# Designing an antibody Fv against the CRISPR protein Csm2

The target was the CRISPR system Cms protein Csm2 from Negativicutes, or possibly one domain of it: MMLEENKIVDRAQQVMGNLSRKGQMVTTSQIRKFLTAVNTVTEKVNAYKLEKTDEYDTLPVELQAQIKYLKVKLAYQIGRNRSKWGNPVEDFEKEAGLISLIDGIKSSTKEYEKFAHYIEALVAFHKFYGGKD

The starting antibody Fv was: VH: DVQLQESGPSLVKPSQTLSLTCSVTGDSIKRYFLSWIRKFPGNRLEYMGYVNKYGETAYNPSLKSRISITRDTSKNQYYLDLNSVTTEDTATYYCANNGDDYWGQGTLVTVSA VL: DIVLTQSPATLSVTPGNSVSLSCRASQSVFNNLHWYQQKSHESPRLLIKYTTYSESGIPSRFSGSGSGTDFTLSINSVETEDFGMYFCQQSNFDSFTFGGGTKLEIK

Here is the predicted structure of the unmutated complex.
């Protein structure tokens, strides 16, 4: 699954609106380690981009591996937040489609940047809809 | 293990209010998002509305003027009221934990003079 | 509002053969598309949520695919217990909706 550039913000708003209306909103603390990992990878991708002028950028294998590892960070938070009453982190992951989007990045610098913008928009709308820390 | 069961009248006259109860066992309803869904005789499903774990509701726009979904956490029950029914409201009515495996058995309600 | 169009309306199949059921959305619903089965005299049963995730206890012959506006439920080697109605449902917009259904029947 891939994001269209012109729909990133609309998608993020819809995800958080849906979770809010359903009473399934995740807290920031429940996904903090995942969000921190995304920020770290984004900084590394930005540094890589500053060294490149090629319009056909592909990510080095090391960054591709770190992007795939974002799934591990997310899976850890899903597992630690499981209870008989539900799993807000799993609801967030499934509503936002994060694992599928991470898989779709592969080696593409451009796809990672769209993913990073989507995460930023999700965080913004989480706060907009009254999500708690 | 959570179980849901619909109850209420099987026959309602036109212009009356259809009132159904969804009784839940196995857990407290304070933690659930519950939907009302109906199946018409032609095997078409219609999503009627839901109530979330905070007691907030959303309704199908086509029903919004006539529908009410409520709950009583002390009785562990959800309720559906559909006002001003017609024969076109004849259907099997289900309560369900939305998107999950927990559905009631369904109750057939016939609207007939 | 979002319209989900299921095709075909009826699908006749000999047990042991494989089939695919189509659901098309009038607008993108991303991955927020779910599949239900309803056999005669039973409540609906969730098979697949979020396009591809099989629910616990669902036989592996059921699988989902697609994205955006075009979605498919595949049943490999249909068994006699699989006959019944199949519905798609979207949860990406405020007003949840069901498709019109596909009846799977014995050929």
């Amino acid at each position: 699954m891939m994001l269209e550039e012109n729909k990133i913000v609309d998608r993020a708003q819809q995800v958080m609106g849906n979770l809010s209306r359903k009473g399934q909103m995740v807290t920031t603390s429940q996904i903090r380690k995942f969000l921190t990992a995304v920020n770290t990878v984004t900084e590394k991708v930005n540094a890589y981009k500053l060294e490149k002028t090629d319009e056909y950028d592909t990510l080095p294998v090391e960054l591709q591996a770190q992007i795939k590892y974002l799934k591990v960070k997310l899976a850890y938070q899903i597992g630690r937040n499981r209870s008989k009453w539900g799993n807000p982190v799993e609801d967030f992951e499934k509503e936002a489609g994060l694992i599928s989007l991470i898989d779709g990045i592969k080696s593409s610098t451009k796809e990672y940047e769209k993913f990073a913008h989507y995460i930023e928009a999700l965080v913004a709308f989480h706060k907009f809809y009254g999500g708690k820390d | 293990d959570v179980q849901l069961q619909e109850s209420g009248p099987s026959l309602v006259k036109p212009s009356q209010t259809l009132s159904l109860t969804c009784s839940v066992t196995g857990d407290s309803i304070k933690r659930y998002f519950l939907s009302w869904i109906r199946k018409f005789p032609g095997n078409r499903l219609e999503y009627m509305g839901y109530v979330n774990k905070y007691g907030e509701t959303a309704y199908n726009p086509s029903l919004k003027s006539r529908i009410s979904i409520t709950r009583d956490t002390s009785k562990n029950q959800y309720y559906l009221d559909l006002n001003s029914v017609t024969t076109e409201d004849t259907a099997t009515y289900y309560c369900a934990n939305n998107g999950d495996d927990y559905w009631g058995q369904g109750t057939l309600v016939t609207v007939s003079a | 509002d979002i319209v989900l169009t299921q095709s075909p309306a009826t699908l006749s199949v000999t047990p042991g053969n494989s089939v695919s059921l189509s659901c098309r959305a009038s607008q993108s619903v991303f991955n927020n598309l779910h599949w239900y089965q309803q056999k005669s005299h039973e409540s609906p049963r969730l098979l697949i949520k979020y396009t591809t995730y099989s629910e616990s206890g669902i036989p592996s012959r059921f699988s989902g695919s697609g994205s955006g506006t075009d979605f498919t439920l595949s049943i490999n080697s249909v068994e006699t217990e699989d006959f019944g109605m199949y519905f798609c449902q979207q949860s990406n917009f405020d007003s949840f909706t069901f498709g019109g259904g596909t009846k799977l029947e014995i050929k």

Residues are numbered sequentially along each chain, and those marked heavy-chain or light-chain belong to the antibody. All structures and binding changes described here were predicted by computation, not observed in experiments.

The site combined helices and loops. The heavy chain met target R21, K22, G23 and W85. The light chain shared target R21 and K22 and also reached target M1 and the helical residues R11, Q14, N18, K94 and E95. Each variant was made from and compared with the best design so far, called the parent.

## 1. Heavy-chain 31 and light-chain 94

Once R to Y at heavy-chain position 31 and D to E at light-chain position 94 were introduced, predicted binding tightened. The tyrosine lay against target W85, as the arginine had. The glutamate still touched target R21 but lacked the aspartate's salt bridge, and light-chain N92 lost hydrogen bonds to target R11 and Q14. Tyrosine may suit a tryptophan neighbour better, but the contacts did not explain the gain, and neither mutation was tested alone. Both were kept.

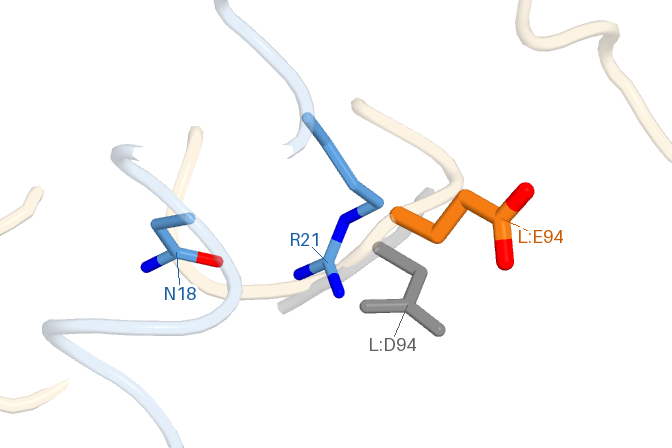
D to E at light-chain position 94, with the old side chain gray, the new one orange, and target N18 and R21 blue. Each close-up shows one of several predicted models, with close polar atoms joined by dashes; the text goes by what most predictions agree on, which may be fewer bonds.

## 2. Heavy-chain 50 and light-chain 31

With Y to E at heavy-chain position 50 and N to V at light-chain position 31, modelled binding was about the same. The glutamate formed a salt bridge with target R21, which the tyrosine had only grazed. The valine stayed against target M1 but lost the asparagine's hydrogen bond to the backbone of target K94. Gain and loss may have cancelled, although other contacts also shifted. The parent stayed.

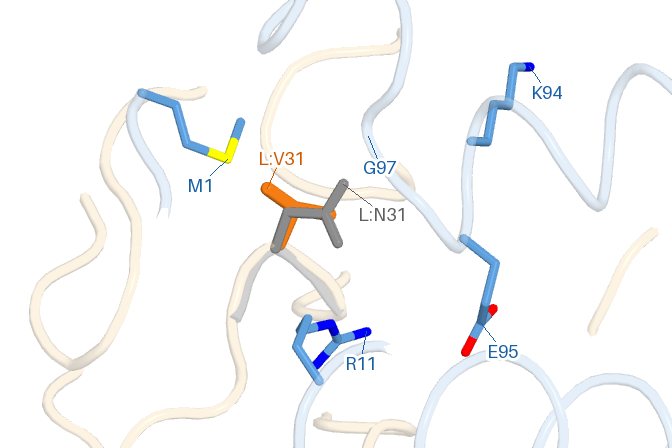
N to V at light-chain position 31, with target M1, R11, K94, E95 and G97.

## 3. Heavy-chain 52

The N to Q change at heavy-chain position 52 hurt predicted binding severely. The asparagine, in CDR-H2, had hydrogen-bonded to the backbone of target R21 and rested against target K22. The variant could not be placed reliably, so its contacts were unknown. Glutamine carries the same amide one carbon farther out, which suggests that reach mattered here. It was discarded.

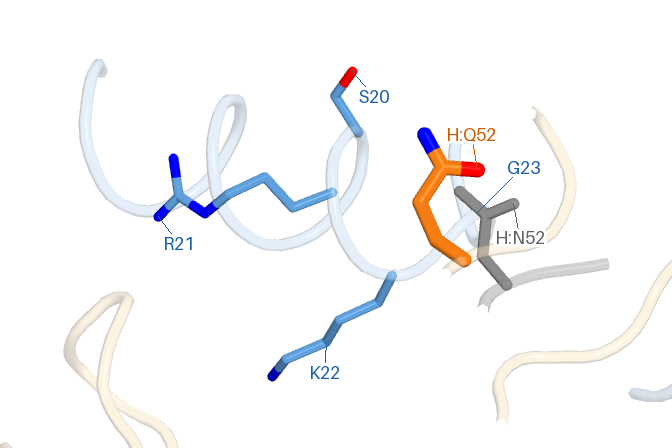
N to Q at heavy-chain position 52, with target S20, R21, K22 and G23.

## 4. Heavy-chain 54 and light-chain 92

After Y to R at heavy-chain position 54 and N to Q at light-chain position 92, the antibody was predicted to bind more weakly. The arginine traded packing against target G23 for a hydrogen bond to the backbone of target S20. The glutamine hydrogen-bonded to target Q14, but the bonds from the asparagine's backbone to target Q14 and N18 disappeared. Either mutation could have been responsible, and neither was kept.

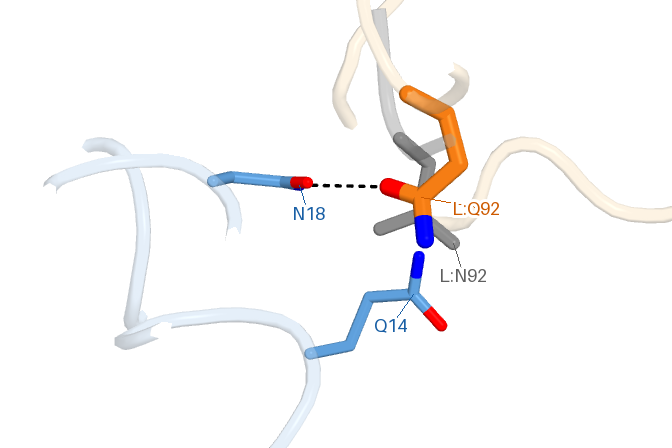
N to Q at light-chain position 92, with target Q14 and N18.

## 5. Light-chain 92

With N to Q at light-chain position 92 alone, computed binding suffered. This CDR-L3 residue retained its backbone hydrogen bond to target N18, but bonded to target Q14 through its side chain instead of its backbone. The longer amide probably fitted less well against the helix, and may have accounted for the previous loss too. The parent was retained.

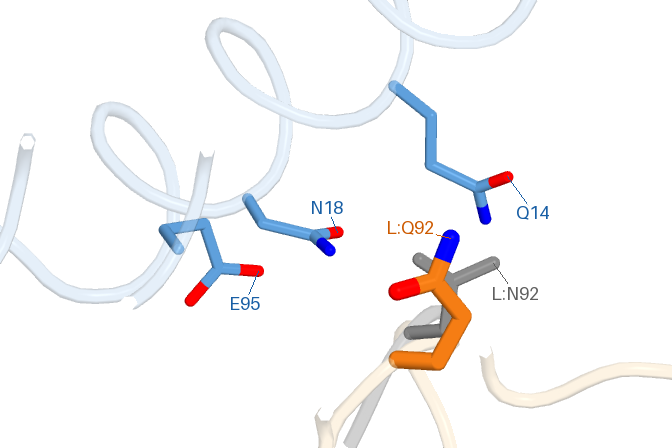
N to Q at light-chain position 92, with target Q14, N18 and E95.

## 6. Heavy-chain 58

The A to Y change at heavy-chain position 58 helped predicted binding. The alanine, in CDR-H2, had made no lasting contact, whereas the tyrosine reached target R21. An aromatic ring offers a broad face to arginine's flat, charged tip, and this added packing plausibly explained the gain. The variant became the parent.

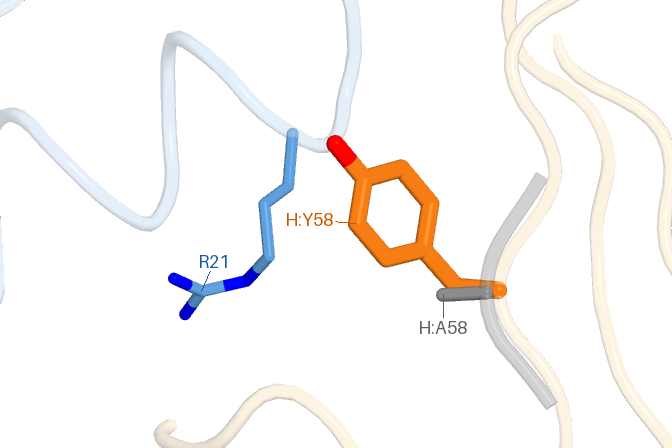
A to Y at heavy-chain position 58, with target R21.

## 7. Light-chain 91

Once S to D at light-chain position 91 was introduced, modelled binding weakened. The serine's hydrogen bond to target K22 became a salt bridge with added packing. Some contacts formed elsewhere, but heavy-chain Y58 came away from target R21, and light-chain N92 lost its backbone bond to target Q14. These disturbances may have outweighed the charge pair. The mutation was dropped.

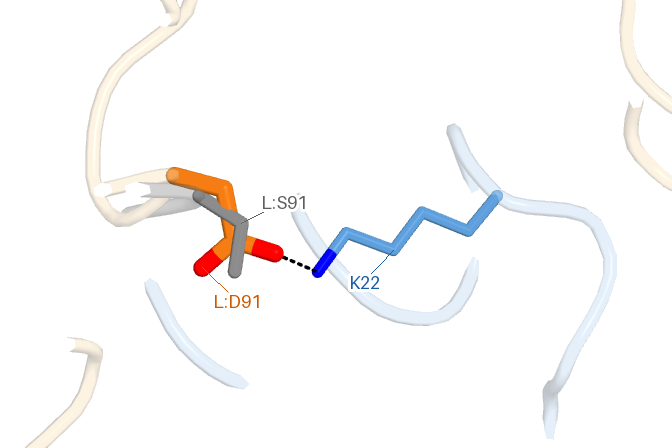
S to D at light-chain position 91, with target K22.

## 8. Heavy-chain 33

As for F to Y at heavy-chain position 33, predicted binding was essentially unaffected. The CDR-H1 ring stayed against target K22 and now also touched target Q24. Light-chain F30 reached target K7, while light-chain S91 lost its hydrogen bond to target K22. Either ring appeared to serve, and the parent kept its phenylalanine.

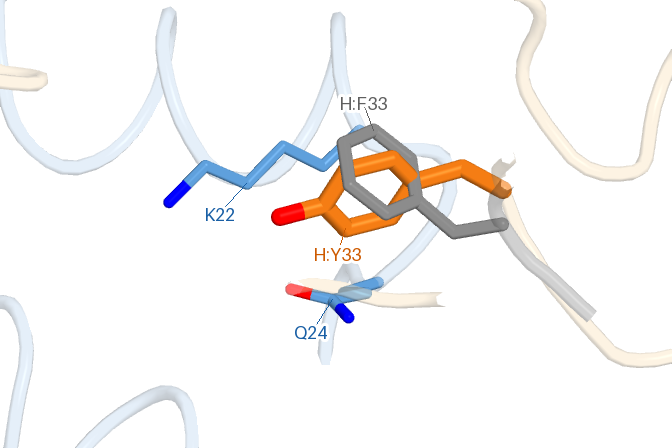
F to Y at heavy-chain position 33, with target K22 and Q24.

## 9. Heavy-chain 99 and light-chain 30

Changing G to D at heavy-chain position 99 and F to W at light-chain position 30 helped computed binding. The glycine, in CDR-H3, had no stable partner. The aspartate made a salt bridge with target K22 and a hydrogen bond to target Q24, while light-chain S91 lost its bond to that lysine. The tryptophan lay against target R11, like the phenylalanine before it. The new polar contacts offered a plausible explanation, but neither mutation was isolated. Both were carried forward.

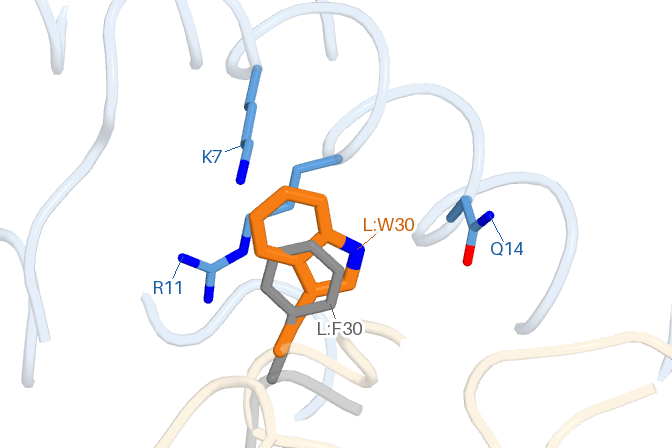
F to W at light-chain position 30, with target K7, R11 and Q14.

## 10. Light-chain 93

After F to V at light-chain position 93, the antibody was expected to bind more weakly. The ring's packing against target Q14 gave way to a hydrogen bond from the valine's backbone to target R21. Heavy-chain N52 lost contact with target G23, as did light-chain E94 with target R21. Valine branches close to the backbone and may have shifted CDR-L3 unfavorably. The parent stayed.

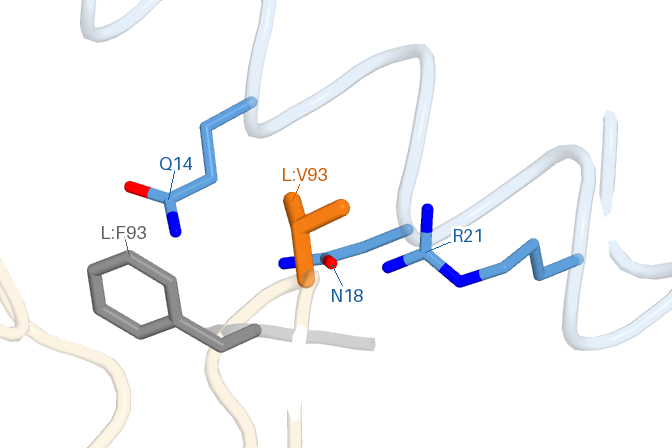
F to V at light-chain position 93, with target Q14, N18 and R21.

## 11. Light-chain 50

With Y to D at light-chain position 50, predicted binding suffered greatly. The tyrosine, in CDR-L2, had lain across target K94 and E95 and hydrogen-bonded to the latter. No dependable bound structure emerged for the variant. Aspartate would presumably remove that packing and bring a negative charge near the glutamate. It was rejected.

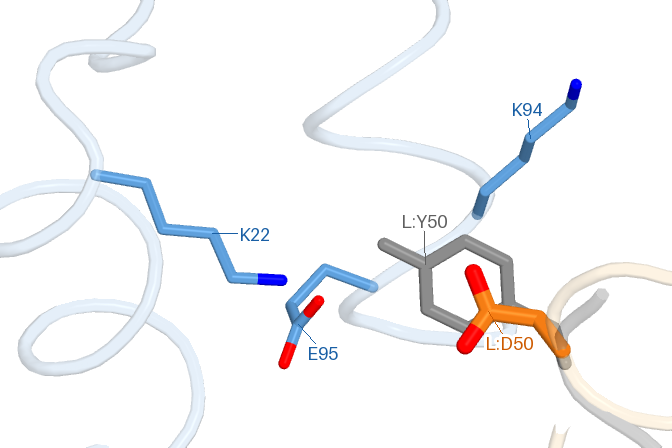
Y to D at light-chain position 50, with target K22, K94 and E95.

## 12. Light-chain 93

The F to S change at light-chain position 93 helped modelled binding. The phenylalanine had rested on target Q14, whereas the serine only brushed target Q14, N18 and R21. Its neighbour, light-chain N92, gained a hydrogen bond to target N18. Since valine and serine both removed the ring, that removal could not explain their opposite outcomes. A small, unbranched polar residue may have let the loop settle better. The serine was kept.

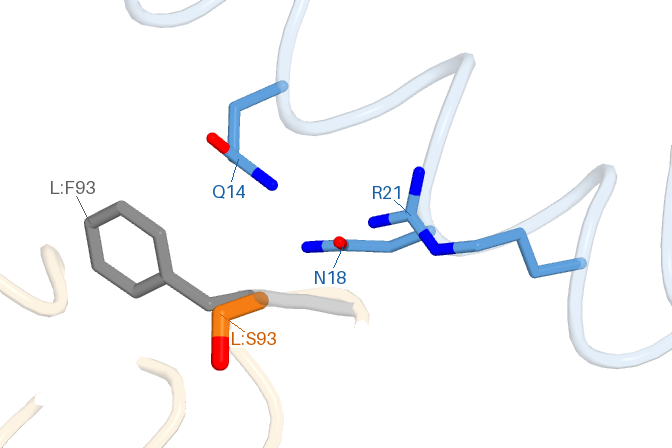
F to S at light-chain position 93, with target Q14, N18 and R21.

## 13. Light-chain 31

Once N to L at light-chain position 31 was introduced, predicted binding weakened. Like valine earlier, leucine touched target M1, but its side chain could not hydrogen-bond to the backbone of target K94. Among other shifts, light-chain N92 gained a bond to target R11 but lost its bond to target N18 and its packing on target Q14. The amide at position 31 therefore seemed useful, and the accompanying mutation in variant 2 may have masked its loss. The parent was retained.

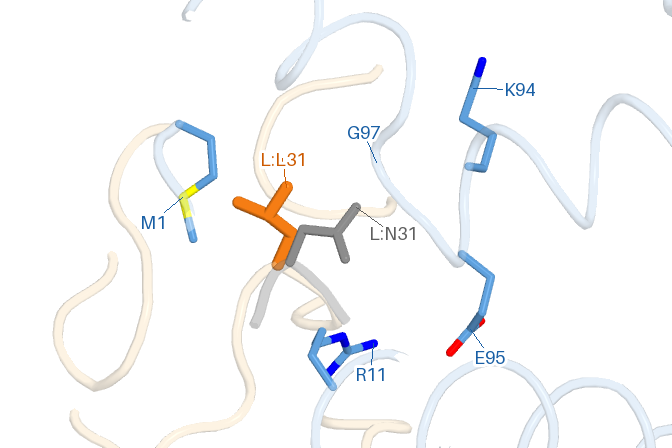
N to L at light-chain position 31, with target M1, R11, K94, E95 and G97.

## 14. Heavy-chain 52 and light-chain 91

With N to F at heavy-chain position 52 and S to F at light-chain position 91, computed binding fell sharply. The asparagine had bonded to the backbone of target R21 and fitted against target K22 and G23, while the serine had only skimmed target N18 and E95. The variant's placement was too uncertain to assign contacts. The lost amide or crowding by either ring could have been responsible. Neither mutation was kept.

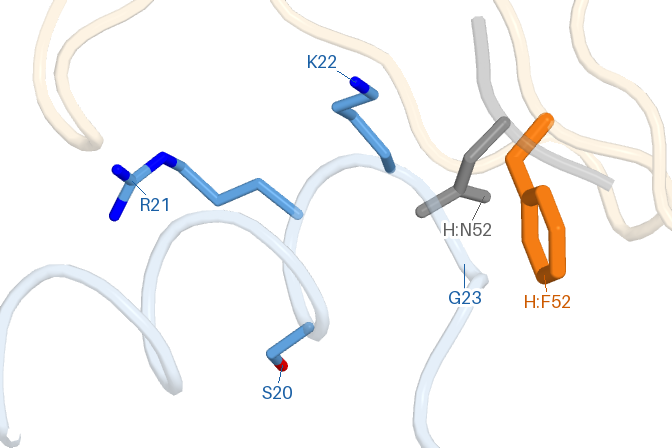
N to F at heavy-chain position 52, with the variant overlaid on the parent's pose beside target S20, R21, K22 and G23.

## The resulting design

Variant 12 was the best overall: VH: DVQLQESGPSLVKPSQTLSLTCSVTGDSIKYYFLSWIRKFPGNRLEYMGYVNKYGETYYNPSLKSRISITRDTSKNQYYLDLNSVTTEDTATYYCANNDDDYWGQGTLVTVSA VL: DIVLTQSPATLSVTPGNSVSLSCRASQSVWNNLHWYQQKSHESPRLLIKYTTYSESGIPSRFSGSGSGTDFTLSINSVETEDFGMYFCQQSNSESFTFGGGTKLEIK

Its heavy chain carried R to Y at position 31, A to Y at position 58 and G to D at position 99. Its light chain carried F to W at position 30, F to S at position 93 and D to E at position 94. It was predicted to bind far better than the start, with a confidently modelled interface.

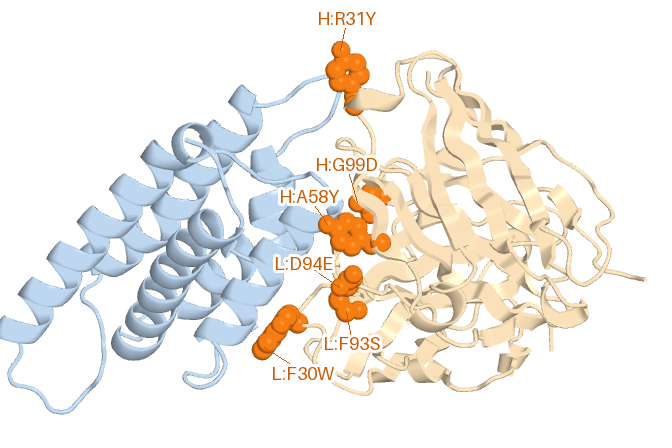
The final complex, with the target pale blue, the antibody pale orange, and side chains that differ from the start as orange spheres.

## What this target wanted

The predictions favored aromatic rings against the target's long basic side chains: heavy-chain Y58 on target R21, phenylalanine or tyrosine at heavy-chain 33 on target K22, and light-chain Y50 on target K94 and neighbouring E95. Heavy-chain Y31 on target W85 with light-chain E94 on target R21 was favored as a pair, as was heavy-chain D99 at target K22 and Q24 with light-chain W30 on target K7 and R11.

They also favored short amides for hydrogen bonding: heavy-chain N52 and light-chain N31 to the target backbone, and light-chain N92 at target Q14 and N18, with a small serine beside it at 93. They disfavored longer side chains at heavy-chain 52 or light-chain 92, leucine at light-chain 31, valine at light-chain 93, and aspartate at light-chain 50 or 91, even though the last of these formed a salt bridge.